Q: A phenylalanine sits on a strand of this target, a DUF2229 domain-containing protein from Treponema, with charged helices nearby. The binder is a nanobody, and both chains are numbered sequentially.

Target: MNFVFINPVSKNMYDKRELNNFISAKGFEIVECKTDWIKKVINKYKQRVLSANKTVIDMRCPPAVQLVKNSFPKLDVRYPSIEPILIHCAKEISQNYADKGKIFITTPCESLAEYGNALNLQNTIFITWNDFAKKIGCGLKKTILSESPIPPGFFSPLKVKTKSITGSEEIQNFFEKEDVSGYKLIEMLYCKNGCNNGDGVL

Starting binder: QVQLQESGGGLVQAGGSLRLSCAASAAIDSIYSMGWYRQAPGKERAAAAAATSGGATYAADSVKGRFTISRDNAKNTVYLQMNSLKPEDTAVYYCAALVLGPTFSRYWGQGTQVTVSS

A model of the two together, with the target as the first chain:
């Protein structure tokens, strides 16, 4: 049995009924996680911000984190051990389905797919949506999203001083020019305007 | 069935360098991801570095800036350049490949020992 998790960006690019019918016809069962990982991840950041004397870095986007660590290795910030939301969901799905068949976790970008594949989850692979769609011969009409289903401003419920940055050049410019100590949390996404512009969905 | 052959391990002093090679029996561009995992005595096997066919890379935090992965499709080979080696890098290093077909399969090499003396 083949299972597929369709990431939120990719799910929203298609008519829901058409996508579900096509996926099922190809012999895949669509799976979802049951846990509200958005809420749980926000709460994990709340705990880190409350306990930190330093600015906390958003860890949800591995390529953004890698850019900052490589370009600013002496930056005096906290990088909490909090995995991306998709990774939490993928671990739950793997735990529930890995003994029942093979699991495809679709991602909006290659960096997140490779991050996930490095975890070596049982009977589970991470694959960009574009590569998965190509594999199954998906010819459905695709709508490129102008906005992410999880847009910038993810941490607004925490009601702390936050800077939200999207785009690799914008991230670089911010850390070159700005004093981070004025913020409790820096939100960062590598792709300009969000994961709807990831290399695995465009 | 993909077979993976590692080479390039050995004994090196702390601060030194090694280059690991992994030759694949299938064309490397048909493999979705290739990489290196390592297992130190008494520990679980963990990813060190990996790369997709599209060029995206992963490196564990413990090796970032020191290890570089690259692919040579003409030779069906992936390389791990390991610089500034530390005693904690001592482990058996396994090449792994993730192959897409009608579904997917993960393949492992036999492993090569890397020992970093202090």
């Amino acid at each position: 049995m083949n299972f597929v998790f369709i990431n939120p960006v990719s799910k929203n690019m298609y008519d829901k009924r058409e996508l579900n019918n096509f996926i099922s016809a190809k012999g895949f069962e669509i799976v979802e996680c049951k846990t509200d990982w958005i809420k749980k991840v926000i709460n994990k950041y709340k705990q880190r911000v409350l306990s930190a004397n330093k600015t906390v870095i958003d860890m949800r986007c591995p390529p953004a984190v890698q850019l900052v660590k490589n370009s600013f290795p002496k930056l005096d910030v906290r990088y909490p051990s909090i995995e991306p939301i998709l990774i939490h969901c993928a671990k739950e799905i793997s735990q529930n389905y890995a003994d029942k068949g093979k699991i495809f976790i679709t991602t909006p970008c290659e960096s997140l797919a490779e991050y996930g594949n490095a975890l070596n989850l049982q009977n589970t692979i991470f694959i960009t949506w574009n590569d998965f769609a190509k594999k199954i011969g998906c010819g459905l009409k695709k709508t490129i999203l102008s906005e992410s289903p999880i847009p910038p401003g993810f941490f607004s419920p925490l009601k702390v001083k936050t800077k939200s940055i999207t785009g690799s050049e914008e991230i670089q410019n911010f850390f070159e020019k700005e004093d981070v100590s004025g913020y409790k949390l820096i939100e960062m996404l590598y792709c300009k305007n969000g994961c709807n512009n990831g290399d695995g969905v465009l | 069935q993909v077979q993976l052959q590692e080479s390039g391990g050995g004994l090196v002093q702390a601060g030194g360098s090694l280059r690991l090679s992994c030759a694949a029996s299938a064309a490397i561009d048909s493999i979705y991801s290739m990489g290196w995992y390592r297992q130190a005595p008494g520990k679980e096997r963990a990813a060190a570095a990996a790369a997709t066919s599209g060029g995206a890379t992963y490196a564990a935090d413990s090796v970032k800036g020191r290890f570089t992965i690259s692919r040579d499709n003409a030779k069906n080979t992936v390389y791990l350049q390991m610089n500034s080696l530390k005693p904690e890098d001592t482990a058996v290093y396994y090449c792994a490949a993730l192959v897409l077909g009608p579904t997917f399969s993960r393949y492992w090499g036999q492993g090569t020992q890397v020992t970093v003396s202090s």

What kind of evidence do we have?

A: Every structure, and every gain, loss or tie in binding, is computed rather than measured. The parent is always the best design so far.

Q: Should S105D, in CDR3, bind worse than the parent?

A: Yes, it is predicted to bind worse. Serine only grazes target K102, while aspartate forms a salt bridge with it, so the contacts leave the decline unexplained.

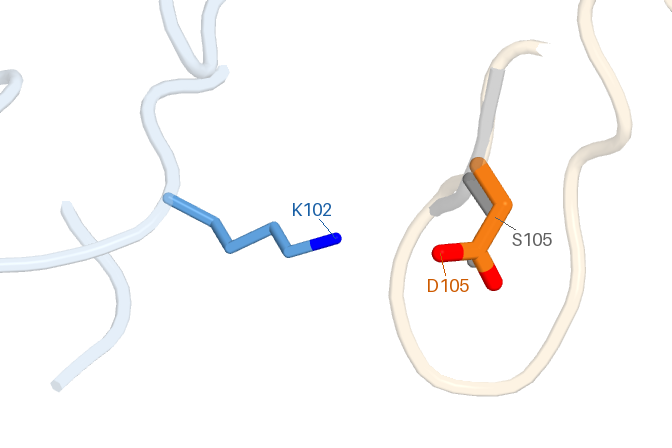
S105D beside target K102, with the old side chain gray, the new one orange and target residues blue. Here and below, any dashes link polar atoms that lie close in one sampled model; the discussion ignores those that don't recur across predictions.

Q: Is S105T likely to strengthen binding?

A: No, predicted binding falls sharply. The mutant has no reliable placement on the target. Threonine's branch may suit the loop poorly near target K102.

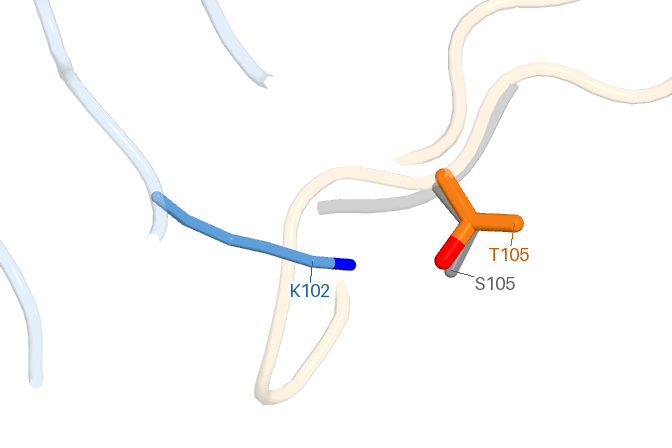
S105T laid onto the parent's pose, near target K102.

Q: Is binding impaired by A56V, in CDR2?

A: Yes, severely, in the prediction. Alanine rests against target E110 and hydrogen-bonds to it through the backbone. With valine the pose becomes uncertain, perhaps for lack of room.

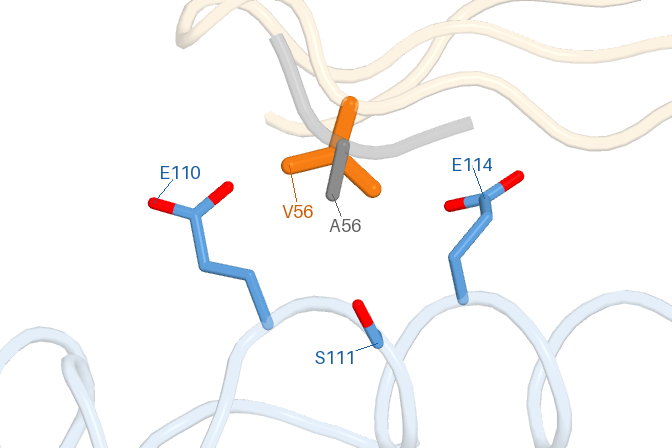
A56V with target E110, S111 and E114.

Q: Do L98I and T103D, both in CDR3, improve or spoil binding?

A: They are predicted to improve it, and both enter the parent. I98 keeps leucine's contact with target I125 and adds N117. D103 trades threonine's hydrogen bond to target N2 and packing on K102 for a K102 salt bridge. Neighboring contacts shift too, and neither substitution can be credited alone.

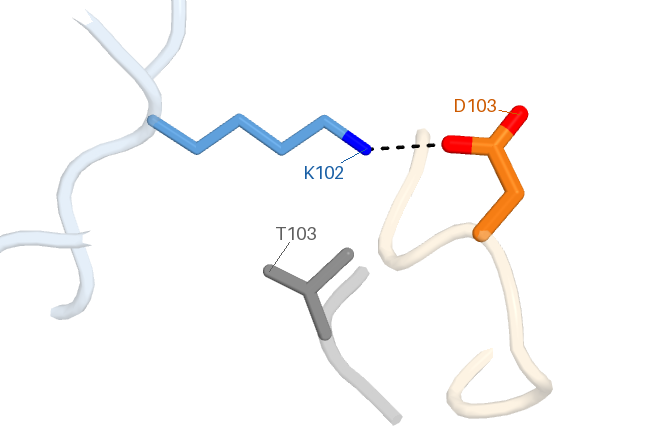
T103D at target K102, with the old binder laid onto the new pose.

Q: Should D103A with S105A bind worse than this parent?

A: Yes, weaker binding is expected. A103 gives up the salt bridge to target K102, and A105 loses serine's faint touch on I125. The missing charge pair is a plausible cause, though it is not isolated.

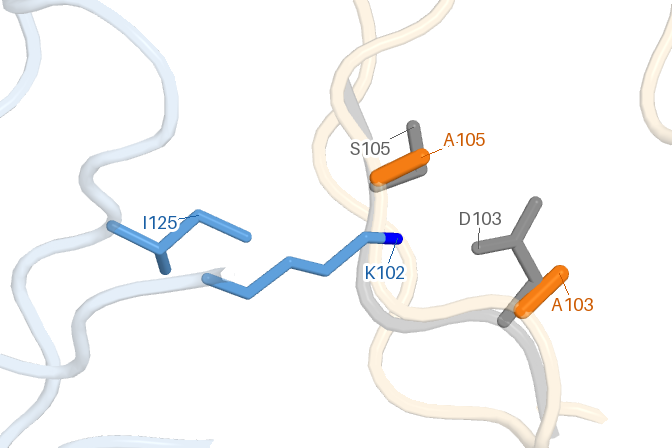
D103A and S105A with target K102 and I125.

Q: Is Y32N, in CDR1, likely to strengthen binding?

A: No, it probably weakens it greatly. Tyrosine lies against target I127 and D131 and hydrogen-bonds to the T128 backbone. Asparagine offers only a hydrogen bond to D131, and binder D61 loses its salt bridge to target K69. The ring's reach and broad surface seem to matter.

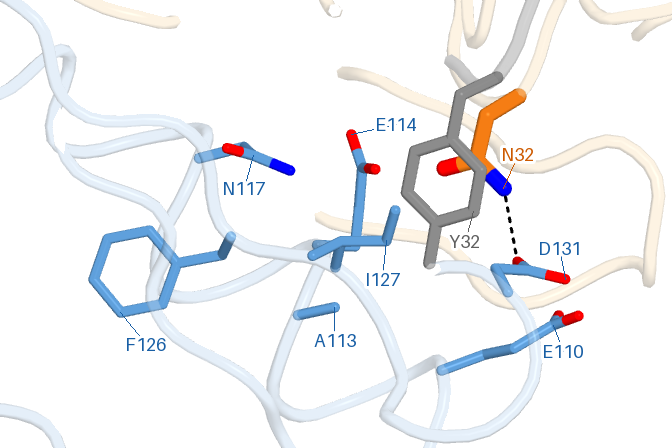
Y32N with target residues including I127 and D131.

Q: Is binding impaired by Y58K with I98Y?

A: Yes, heavily, by the prediction. In the parent, Y58 of CDR2 covers target E114, Y115 and A118, and I98 meets N117 and I125. The mutant finds no convincing pose. Losing one ring or forcing in another could be responsible.

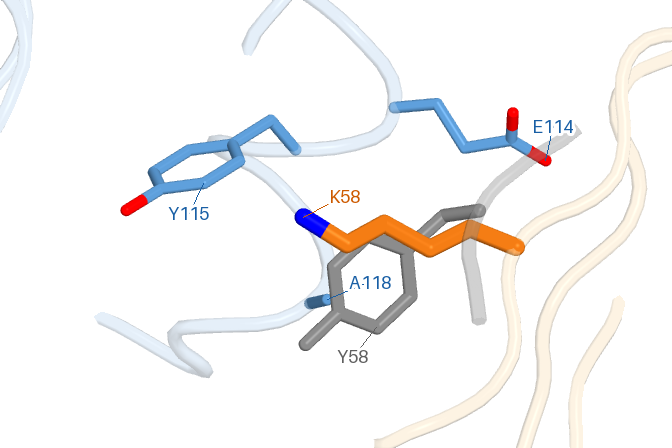
Y58K with target E114, Y115 and A118.

Q: Do A50D in CDR2 and F104G in CDR3 improve or spoil binding?

A: They are expected to spoil it badly, and the pose is unresolved. Glycine removes the ring that lies against K135 and the target's own F104. Aspartate puts a negative charge where alanine brushes target E114. Either could be costly.

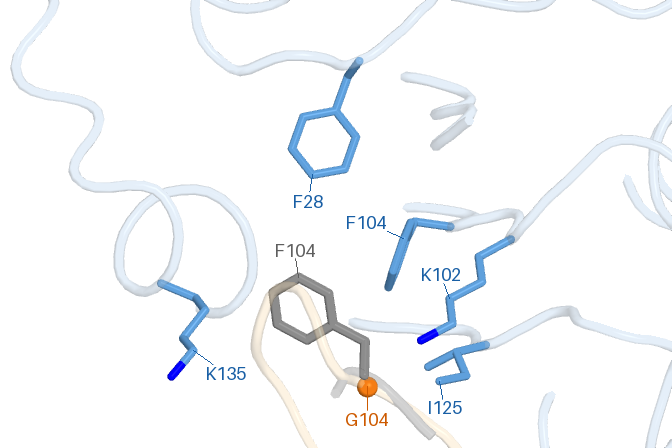
F104G laid onto the parent's pose, with target residues including F104, I125 and K135.

Q: Should S33Y, in CDR1, bind worse than the parent?

A: Yes, far worse in the model. Serine hydrogen-bonds to target E114. Tyrosine instead presses against E114 and N117, while binder Y58 loses contact with target Y115. A small polar group apparently fits better.

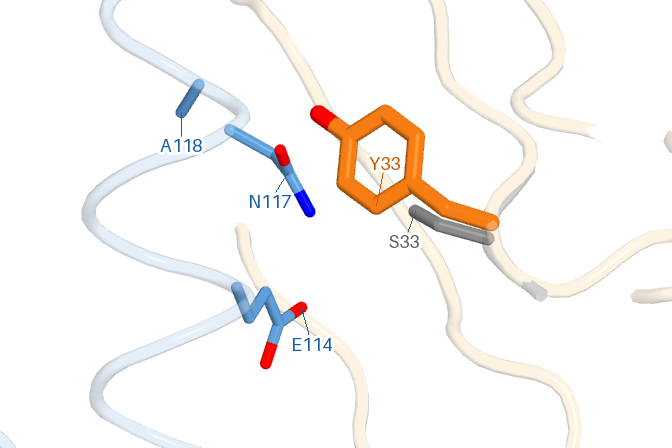
S33Y with target E114, N117 and A118.

Q: Are Y32N and T52V together likely to strengthen binding?

A: No, a large loss is predicted, with no dependable pose. Besides removing the tyrosine, the pair deletes the CDR2 hydroxyl that bonds to target E110. Y32N already fares badly alone, so valine's share is unknown.

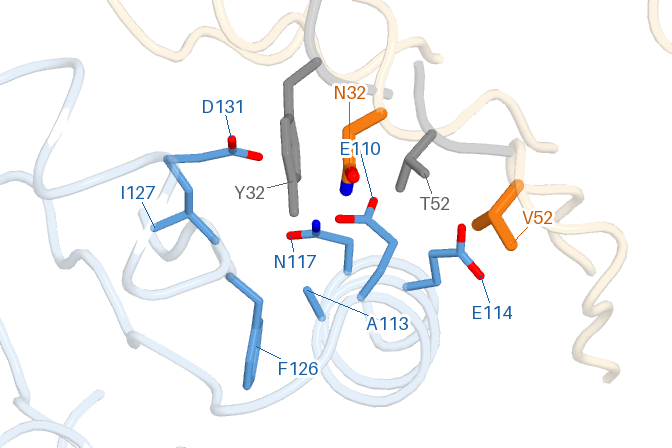
Y32N and T52V with target residues including E110, E114, I127 and D131.

Q: Is binding impaired by Y32N with A51V?

A: Yes, modelled binding drops steeply. N32 again holds only target D131, and V51 in CDR2, like alanine, hardly reaches E114. New contacts, from binder T57 to target Q66 and binder F104 to target I127 and F132, do not compensate.

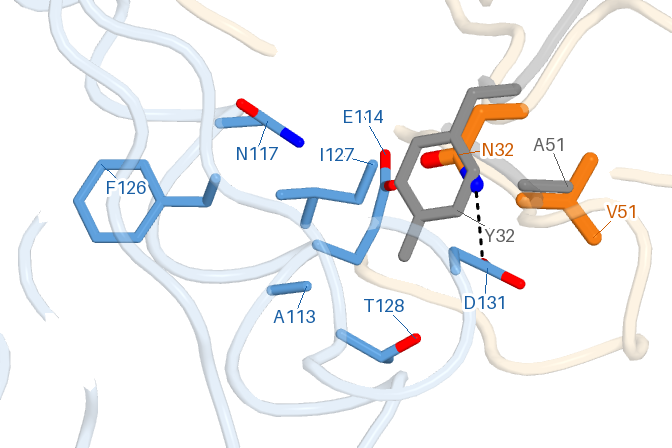
Y32N and A51V with target residues including E114, I127 and D131.

Q: Does G101R, in CDR3, improve or spoil binding?

A: It is predicted to spoil it markedly. Glycine skims target K135, arginine makes no lasting contact, and binder L100 comes off target I127. The loop may need glycine's flexibility, or a positive charge may be unwelcome near K135.

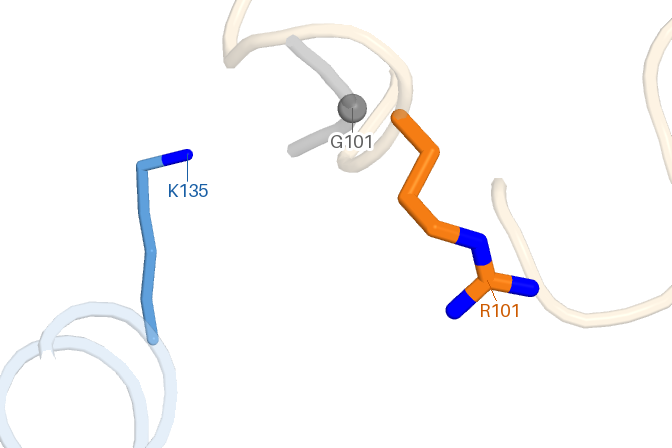
G101R near target K135.

Q: Should G54R, in CDR2, bind worse than the parent?

A: No, it should bind better by the prediction, and it joins the parent. Glycine scarcely meets target E110, whereas arginine lies along it and forms salt bridges with both E110 and D131. A long, positive side chain appears well matched to this acidic pair.

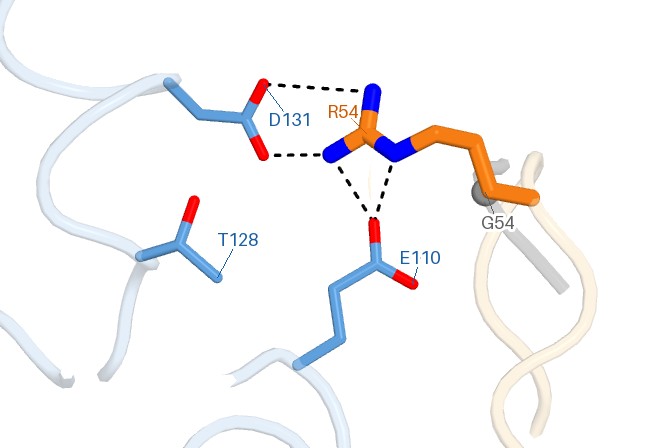
G54R with target E110, T128 and D131.

Q: Are G101K and R106K, in CDR3, likely to strengthen binding?

A: No, they probably weaken it. K101, like glycine, only brushes target K135. K106 keeps a hydrogen bond to target N120 but loses arginine's packing there and its bond to the N117 backbone. Binder D103 also loses a backbone bond to target K102. The blame cannot be divided.

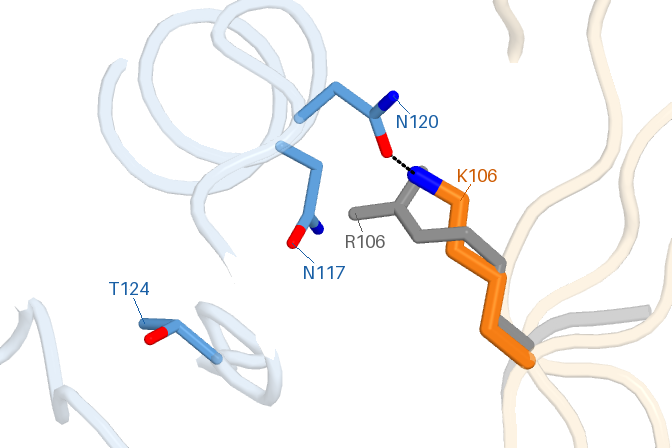
R106K with target N117, N120 and T124.

Q: Is binding impaired by the binder's F104I?

A: Not at all; predicted binding is enhanced, and the substitution is kept. Isoleucine retains the backbone bond to target K102 and contact with F104 and K135, while exchanging I127 for I125. Its compact branched shape may fit these strands better, even though binder L100, D103 and R106 each lose a contact.

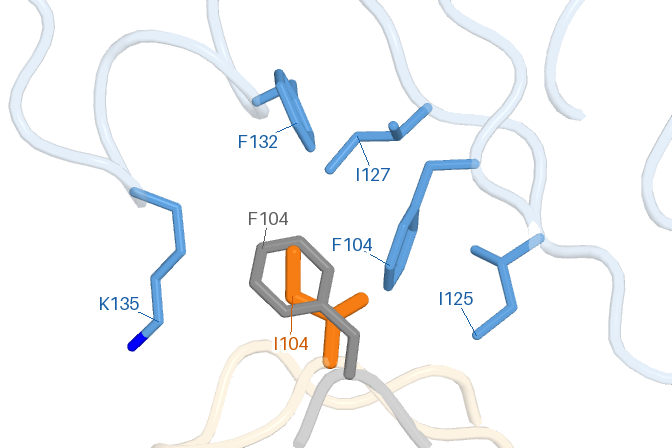
Binder F104I with target F104, I125, I127, F132 and K135.

Q: Do A51I and T57S, in CDR2, improve or spoil binding?

A: They seem to do neither in the model, so the parent stands. Before and after, position 51 only skirts target E114 and position 57 only skirts Q66, which may explain the tolerance.

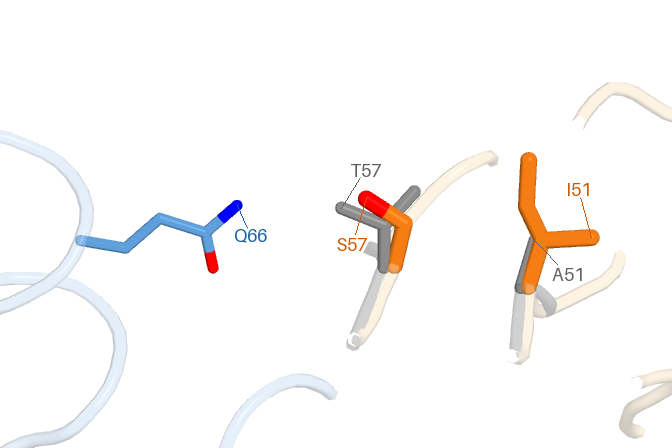
A51I and T57S with target Q66.

Q: Should S105E bind worse than the parent?

A: No, it is predicted to bind about the same, and serine stays. Its hydrogen bond to target K102 becomes a salt bridge. Binder R106 regains a bond to target N120, while binder L100 loses one to K135. As with aspartate, pairing this position with K102 brings no computed gain.

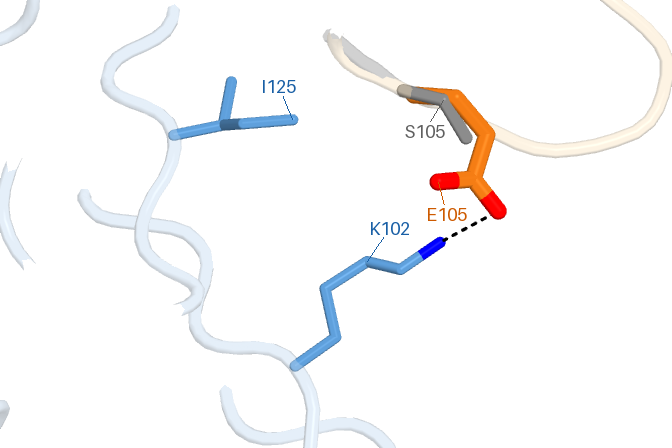
S105E with target K102 and I125.

Q: Is I104L likely to strengthen binding?

A: No, it probably weakens it. Leucine keeps the backbone bond to target K102 and contact with F104, but lets go of I125 and K135. The two side chains are isomers, so the position of the branch seems to count.

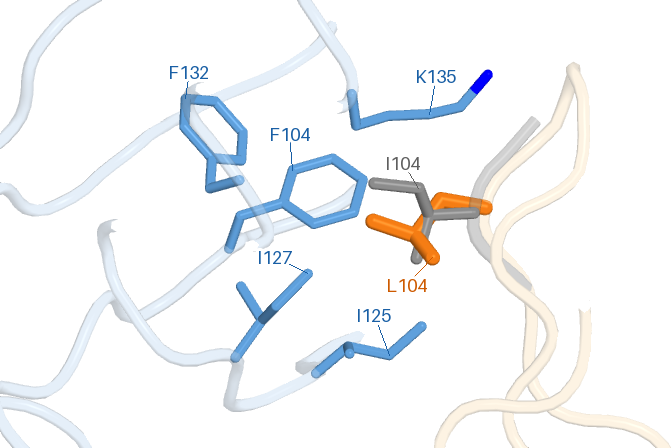
Binder I104L with target F104, I125, I127, F132 and K135.

Q: Which design comes out best?

A: The one carrying G54R, L98I, T103D and F104I. It is predicted to bind far better than the start, with a confidently modelled interface.

Final binder: QVQLQESGGGLVQAGGSLRLSCAASAAIDSIYSMGWYRQAPGKERAAAAAATSRGATYAADSVKGRFTISRDNAKNTVYLQMNSLKPEDTAVYYCAAIVLGPDISRYWGQGTQVTVSS

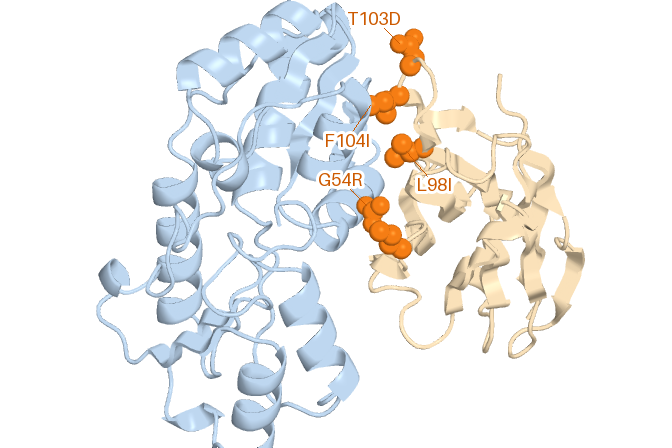
The final complex, with the target pale blue, the binder pale orange and side chains that differ from the start as orange spheres.

Q: What does this target want from a binder?

A: On the acidic helices, the predictions favor arginine at binder position 54 to span target E110 and D131, small hydroxyl residues at 33 and 52 for E114 and E110, and tyrosine at 32 against I127 and D131. Binder Y58 covers target Y115 and A118, with R106 and framework Y37 bonding to the N117 backbone.

On the strands, they favor isoleucine at binder 104, against target F104 and I125, over phenylalanine or leucine. I98 and D103 are favored as a pair, although the D103 salt bridge is not a steady feature of the final model.

They argue against extra bulk at binder 33 or 56, asparagine at 32, a positive side chain replacing G101, and threonine or aspartate at 105. A new salt bridge does not by itself ensure better predicted binding.